# Minibinder design against the Tat pathway signal protein

Target, Tat pathway signal protein: MKSRLDHLRATRNALLALGVWTAPALAQAPSPASPLAPLELRLADVGRFAAFVDLGSVQWNGRIARLRVLQVTEGGFKAGADEFWGGWRHEVIDCDARTIAHAGFGSIRAGGREGPVTGDQRPAAPLPAGGVDEAVAKLVCDGWKPFAKVAVAGSVEEAVRIGRPLIETGAEP

Starting binder: MSELEYYLDFILNLIYNETGDVVADYEVRPEGDLFRLIFYTERGKRVEVDVYFDDKSSARRRRIEAFLEEAIAERLARR

A model of the two together, with the target as the first chain:
């Protein structure tokens, strides 16, 4: 928990609501990202995936983190007739309880086209020992960087270029 | 969660994301050095995914097949 301290900052702007609807205007539409602003995708684990934490996606509420993880697959991965680079796995991690919940998924086709995110709230479960979810949680919650020598990727395409050779060689921290 | 369970979870999420439909049934076919996973959605779509394992022992391949079937069934039951 748990900050009531943010309450003080919210009150200063109330006087600017001159006769307009304040609630939807204060829930601002996402501004367009600066064109080509780089992502910060840090490698957390390598196995059948190269899993990268999107560092810019992490939203904290106390010790609970909401984030997305880029799951980069081996080269040539197909489902049905379509080839994919991987997908975004949306997660909620409770750093104190050491639990993780799946919250959504969005596909990334070969070439980088992203599908819409489908929400899929699942119950929180304990972090399993020795897996990708644990590695992600240690990176996010504890600042543990087992692949610190691997460059932070600025785009999905770069993460695919970095991650796929690592999958093929079985790279370890 | 085992690495295979994590991979299966990705596959099931991908199918839902791409088809808009939940997987209702499946088939696991061992085919040489791979297992062909065939997923059937509630509204009748069929999606194939090949999963490669580097194991030539017939006993170990039967255990892997059983593990895949158990893991997929468990994931579907959570839905």
């Amino acid at each position: 928990m748990k900050s009531r301290l943010d309450h003080l900052r919210a009150t200063r702007n109330a006087l600017l609501a001159l006769g307009v609807w304040t609630a939807p205007a204060l829930a601002q539409a996402p501004s367009p990202a600066s064109p080509l602003a780089p992502l910060e995708l840090r490698l957390a684990d390598v196995g059948r995936f190269a899993a990268f934490v999107d560092l810019g996606s992490v939203q904290w509420n106390g010790r609970i983190a909401r984030l997305r993880v880029l799951q980069v697959t081996e080269g040539g991965f197909k489902a049905g007739a379509d080839e994919f680079w991987g997908g975004w796995r949306h997660e909620v991690i409770d750093c104190d309880a050491r639990t993780i919940a799946h919250a959504g998924f969005g596909s990334i086709r070969a070439g980088g086209r992203e599908g819409p995110v489908t929400g899929d709230q699942r119950p929180a479960a304990p972090l399993p020992a020795g897996g990708v979810d644990e590695a992600v949680a240690k990176l996010v919650c504890d600042g543990w960087k087992p692949f610190a020598k691997v460059a932070v990727a600025g785009s999905v395409e770069e993460a695919v270029r970095i991650g796929r050779p690592l999958i093929e060689t079985g790279a370890e921290p | 969660m085992s690495e295979l369970e994590y991979y299966l979870d990705f596959i099931l999420n991908l199918i839902y994301n791409e088809t808009g439909d939940v997987v209702a049934d499946y088939e696991v076919r061992p085919e040489g050095d791979l297992f062909r996973l065939i997923f059937y959605t509630e509204r009748g779509k069929r999606v194939e995914v090949d999963v490669y394992f580097d194991d030539k022992s017939s006993a170990r391949r039967r255990r892997i097949e059983a593990f895949l079937e158990e893991a997929i069934a468990e994931r579907l039951a959570r839905r």

All structures and binding effects described here are computed, and none has been tested by experiment.

1. Tyr6His with Leu14Trp makes predicted binding much weaker than for the starting design, which remains the baseline. Both sit in the binder's first helix, and His6 keeps the tyrosine's contacts. Leu14 lies against target Phe77, Phe84, Phe105 and Ser107, whereas Trp14 keeps only Phe84 and reaches toward Ala79, Gly80 and Asp82. The binder shifts, suggesting that tryptophan is too large for this hydrophobic site.

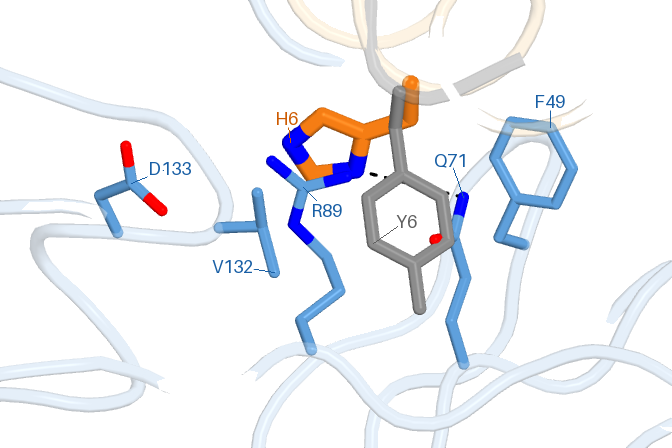
Tyr6His near target Phe49, Gln71, Arg89 and Val132, with the old binder overlaid on the new pose (old side chain gray, new orange, target blue). In every panel, a dashed line is a polar contact in that particular model; the discussion ignores those that don't recur across predictions.

2. With Tyr7Met and Asn17Trp, computed binding goes down. Met7 still touches target Arg48 and Phe49 but loses Phe77 and a hydrogen bond to Glu74. Asn17 hydrogen-bonds to the backbone of target Phe105, Ser107 and Pro116 and to Ser107 and Thr118. Trp17 retains only a bond to Ser107, and the binder moves. Either loss could be responsible.

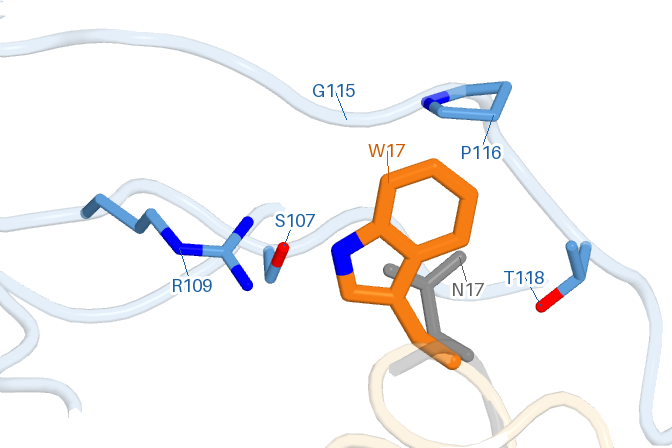
Asn17Trp near target Ser107, Pro116 and Thr118, with the old binder overlaid.

3. The variant carrying Asn17Pro and Glu18Asp is expected to be a weaker binder. Proline cannot supply the asparagine's hydrogen bonds and tends to distort helices. Glu18 touches target Phe84, bonds to Ser107 and forms a salt bridge with Arg109, while the shorter aspartate makes no lasting contact. Losing these polar anchors probably explains the accompanying shift in pose.

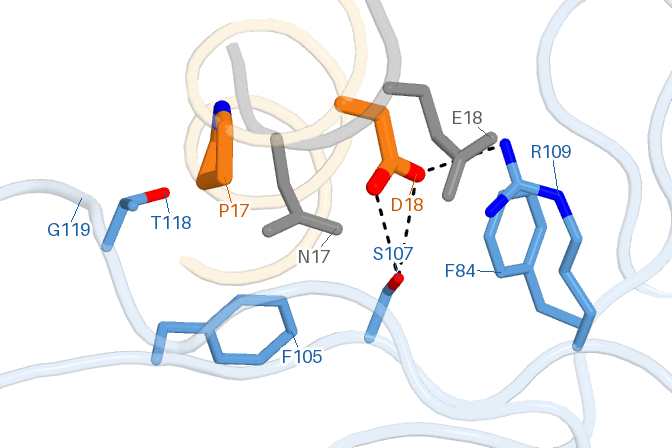
Asn17Pro and Glu18Asp near target Phe105, Ser107, Arg109 and Thr118, with the old binder overlaid.

4. Phe10Ile plus Val49Tyr is predicted to diminish binding sharply. In the baseline, binder Phe10 nestles among target Phe49, Gln71, Thr73, Phe77, Gly86 and Phe105, and Val49, on the binder's third strand, meets target Phe77 and Ala79. The variant cannot be placed reliably, so its contacts are unknown. Isoleucine may underfill one site while tyrosine crowds the other.

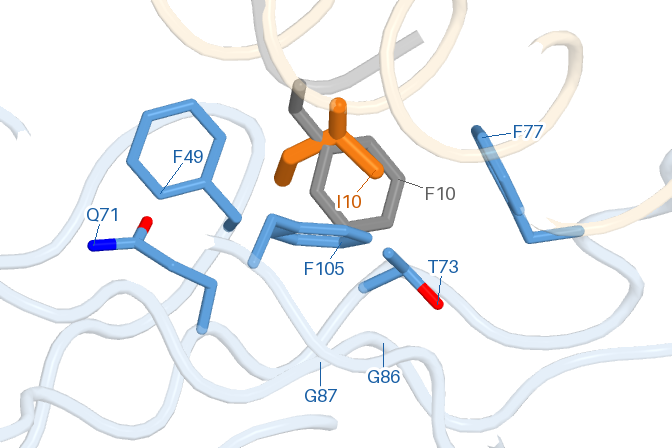
Phe10Ile with target Phe49, Gln71, Phe77 and Phe105.

5. After Val47Ala and Phe53Arg, the modelled interface deteriorates. Shortening binder Val47, in the third strand, removes its contact with target Ala79. Loop residue Phe53 only grazes target Arg48, and Arg53 finds no partner. The binder shifts, and the backbone hydrogen bond from its Tyr52 to Arg48 disappears, so even these peripheral residues may help position it.

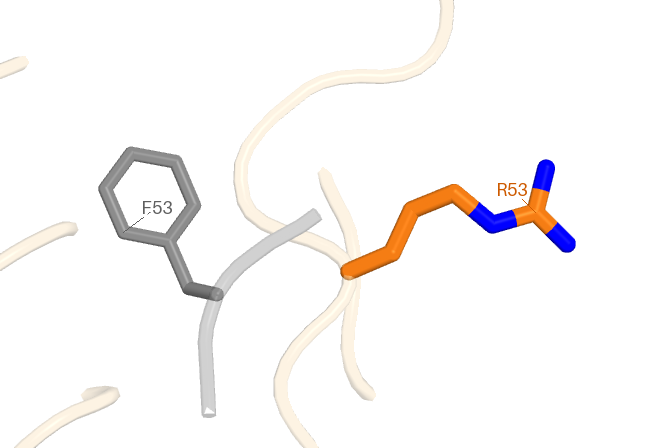
Phe53Arg with the old binder overlaid and no target residue close enough to draw.

6. Asn17Leu together with Val47Ala sends computed binding far down. No dependable pose emerges. Leucine is close to asparagine in size, but its side chain cannot hydrogen-bond to the target backbone around Phe105 and Ser107. The loss of binder Val47's contact with target Ala79 may also contribute.

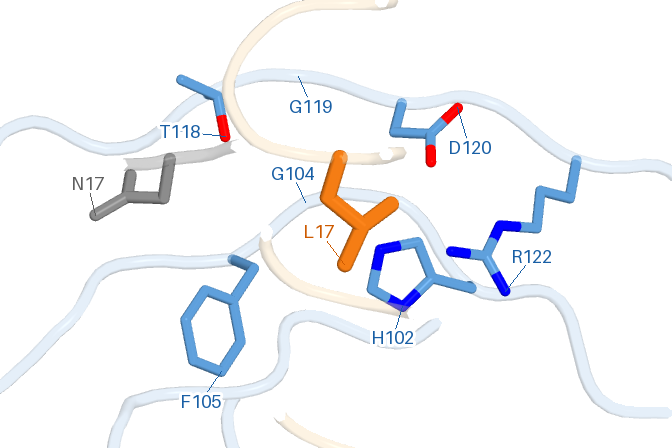
Asn17Leu laid onto the baseline pose, near target Phe105, Thr118 and Arg122.

7. Asn17Leu with Phe53Glu is expected to be a much weaker binder. Again the model gives no trustworthy placement. Since binder Phe53 has only a marginal contact with target Arg48, the shared leucine is the likelier cause in both variants, although it is never tested alone.

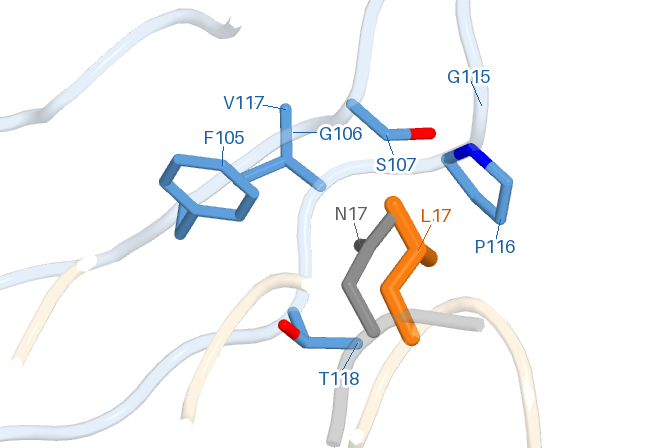
Asn17Leu laid onto the baseline pose, near target Phe105, Ser107, Pro116 and Thr118.

8. Asp9Glu and Asn13Tyr leave predicted binding about the same, and the baseline stands. Binder Asp9 forms salt bridges with target Arg89 and Arg122, of which Glu9 keeps the first. Tyr13 gives up a hydrogen bond to Arg122 but extends its contact from target Phe105 to Arg89 and His102. The added packing may offset the lost polar contacts.

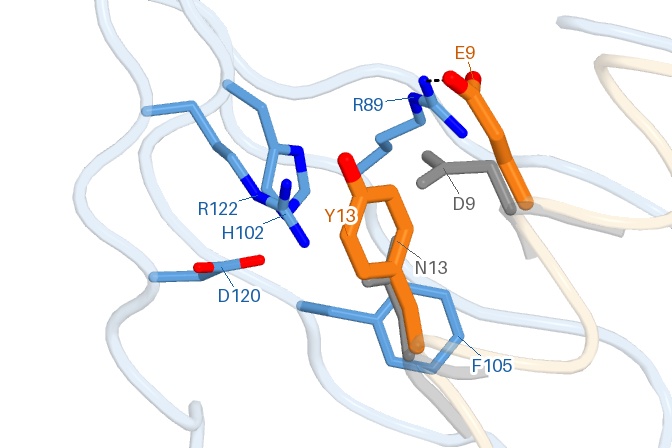
Asn13Tyr and Asp9Glu with target Arg89, His102, Phe105 and Arg122.

9. For Phe10Ile with Arg75Leu, predicted binding is weaker. Ile10 keeps target Phe77, Gly86 and Phe105 and gains Phe84, but no longer reaches Phe49, Gln71 or Thr73, and the binder shifts. Leu75, in the second helix, removes a positive charge near target Arg122. That should be harmless or helpful, which points to the missing aromatic ring as the problem.

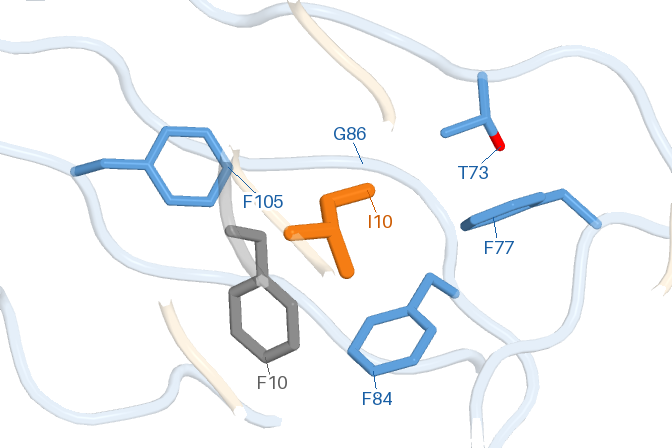
Phe10Ile near target Thr73, Phe77, Phe84 and Phe105, with the old binder overlaid.

10. With Tyr16Ala and Ser57Asn, the modelled interface improves, and this variant becomes the baseline. Ala16 drops the tyrosine's contact with target Thr118, while loop position 57 has no steady partner before or after. Binder Glu18 gains packing against target Ser107, and Arg78 replaces Arg75 near target Arg122. Alanine may stabilize the first helix, but the contacts do not clearly explain the gain.

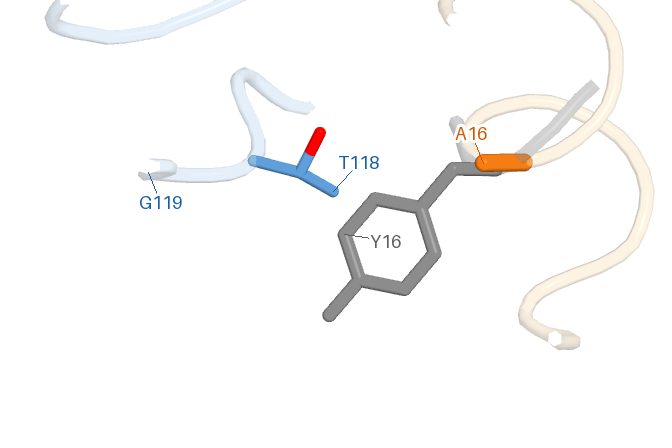
Tyr16Ala beside target Thr118 and Gly119.

11. Glu3Ser combined with Phe10Ala makes computed binding go down steeply. Ser3, near the start of the first helix, keeps the contact with target Gly47 and the hydrogen bond to Arg48's backbone, losing only its packing against Arg48. Ala10 merely brushes target Gln71 and Arg89. Vacating the phenylalanine's broad hydrophobic site is probably the larger cost.

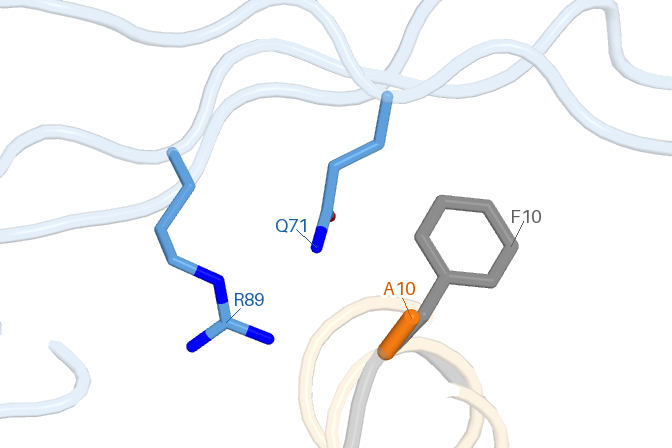
Phe10Ala near target Gln71 and Arg89, with the old binder overlaid.

12. Glu3Trp and Asn13Tyr have little effect on predicted binding, so neither is kept. Trp3 rests against target Arg48 but loses Gly47 and the backbone hydrogen bond. Tyr13 again spreads over target Arg89, His102 and Phe105, while binder Tyr6 loses its bond to target Gln71. Both changed positions appear to have room for an aromatic ring.

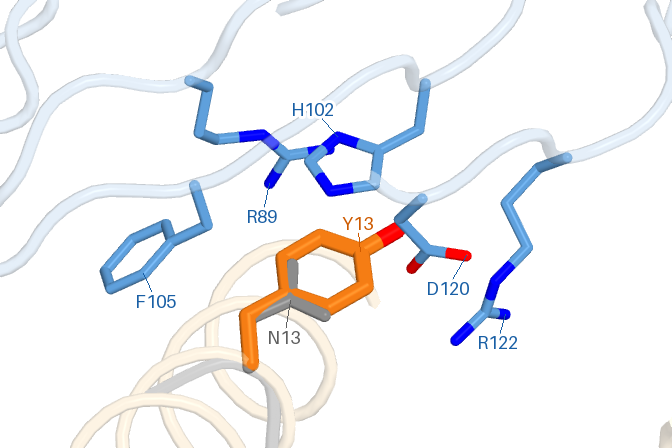
Asn13Tyr near target Arg89, His102 and Phe105, with the old binder overlaid.

13. Arg29Glu with Val51Ala is predicted to diminish binding. Position 29, in the binder's first strand, has no steady target contact, and position 51, in the third, skims target Arg48 with either residue. Elsewhere, binder Ile11 loses target Phe77, and Tyr7 trades its hydrogen bond to target Glu74 for one to Arg48. The cause is unclear, but may lie in how the sheet supports the helix.

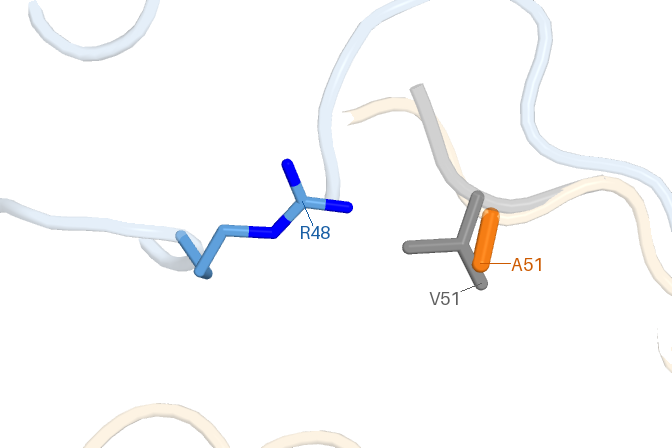
Val51Ala beside target Arg48.

14. Ser58Pro with Arg61Glu is predicted to boost binding, giving a new baseline. Neither position makes a lasting target contact, before or after. Proline may stiffen the binder's loop, and glutamate may suit the start of the second helix. Binder Tyr7 gains a hydrogen bond to target Arg48 and Asn17 gains contact with Gly106, so the benefit seems indirect.

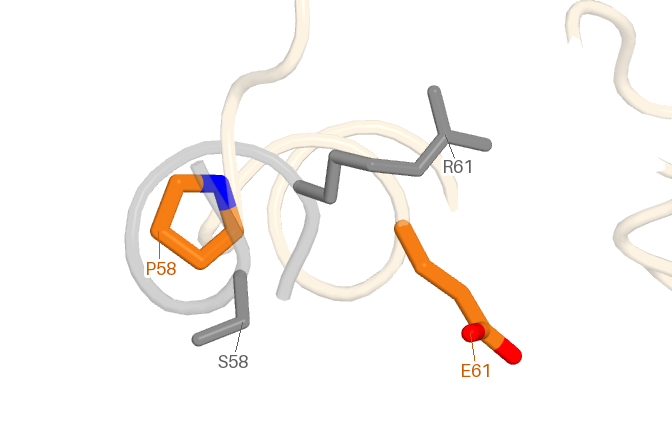
Ser58Pro and Arg61Glu with the old binder overlaid and no target residue close enough to draw.

15. Under Leu14Tyr and Val47Pro, the modelled interface deteriorates badly. Tyr14 keeps target Phe84, Phe105 and Ser107 but exchanges Phe77 for Ala79. Pro47 loses the valine's contact with Ala79 and may disturb the strand. The binder shifts, and its Tyr7 loses hydrogen bonds to target Arg48 and Glu74. As with tryptophan, a large ring at position 14 seems to fit poorly.

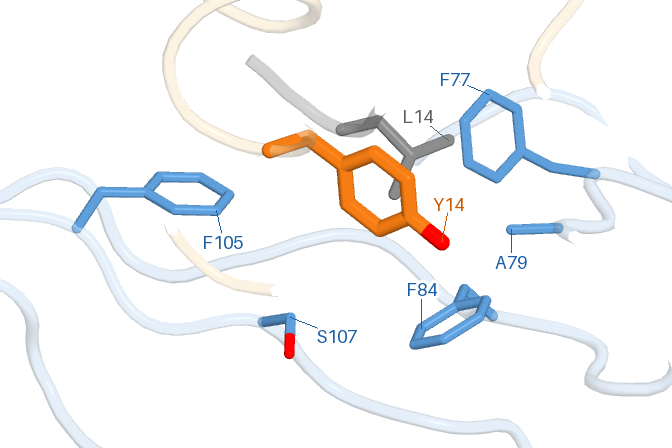
Leu14Tyr with target Phe77, Ala79, Phe84 and Phe105.

16. With Tyr6Ser and Tyr52Arg, computed binding is essentially unchanged, and the baseline is retained. Ser6 touches only target Phe49, giving up Gln71, Arg89 and Val132. Arg52 preserves the hydrogen bond to target Arg48, which uses the binder's backbone. Tyr6 thus looks more dispensable than its contacts suggest, further implicating Leu14Trp in the first variant.

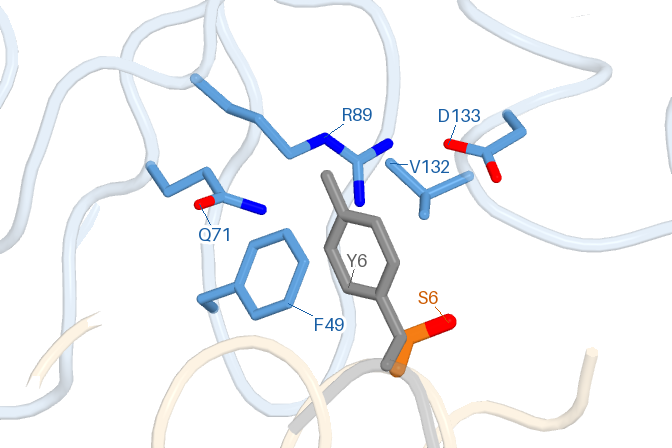
Tyr6Ser with target Phe49, Gln71, Arg89 and Val132.

The best design is variant 14, which carries Tyr16Ala, Ser57Asn, Ser58Pro and Arg61Glu. Its interface is modelled with confidence, and it is expected to be a much stronger binder than the starting design.

Final binder: MSELEYYLDFILNLIANETGDVVADYEVRPEGDLFRLIFYTERGKRVEVDVYFDDKNPARERRIEAFLEEAIAERLARR

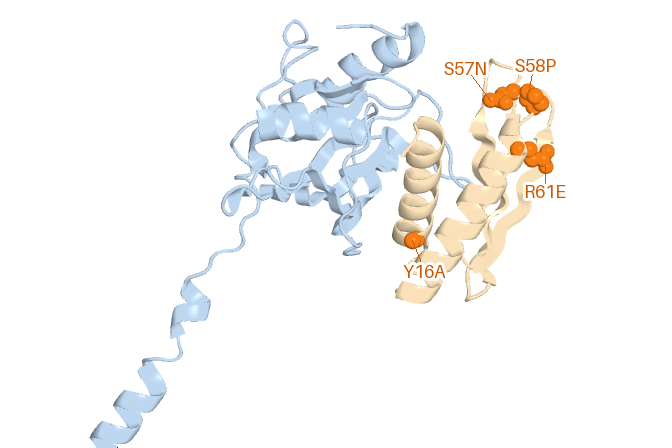
The final complex, with the target pale blue, the binder pale orange and side chains that differ from the start as orange spheres.

The predictions favor a first helix that covers the target's Phe49, Phe77, Phe84 and Phe105, with phenylalanine at binder position 10 and a medium-sized aliphatic residue, leucine, at 14. Polar anchors flank this core. Asn17 supplies a compact amide for the target backbone around Phe105 and Ser107, Glu18 has the length to reach target Arg109, and Tyr7 bonds to target Arg48 and Glu74. Beside the helix, binder Val47 and Val49 cover target Ala79, and the Glu48 backbone pairs with target Gly80.

Binder positions 3, 6, 9, 13 and 52 appear more tolerant, and the predicted gains come from changes at the rim or away from the target. Every change was made in a pair, so individual effects remain inferences. With that caveat, the predictions favor avoiding smaller residues at 10, large aromatics at 14, hydrophobic residues or proline at 17, and trimming of the third strand's valines.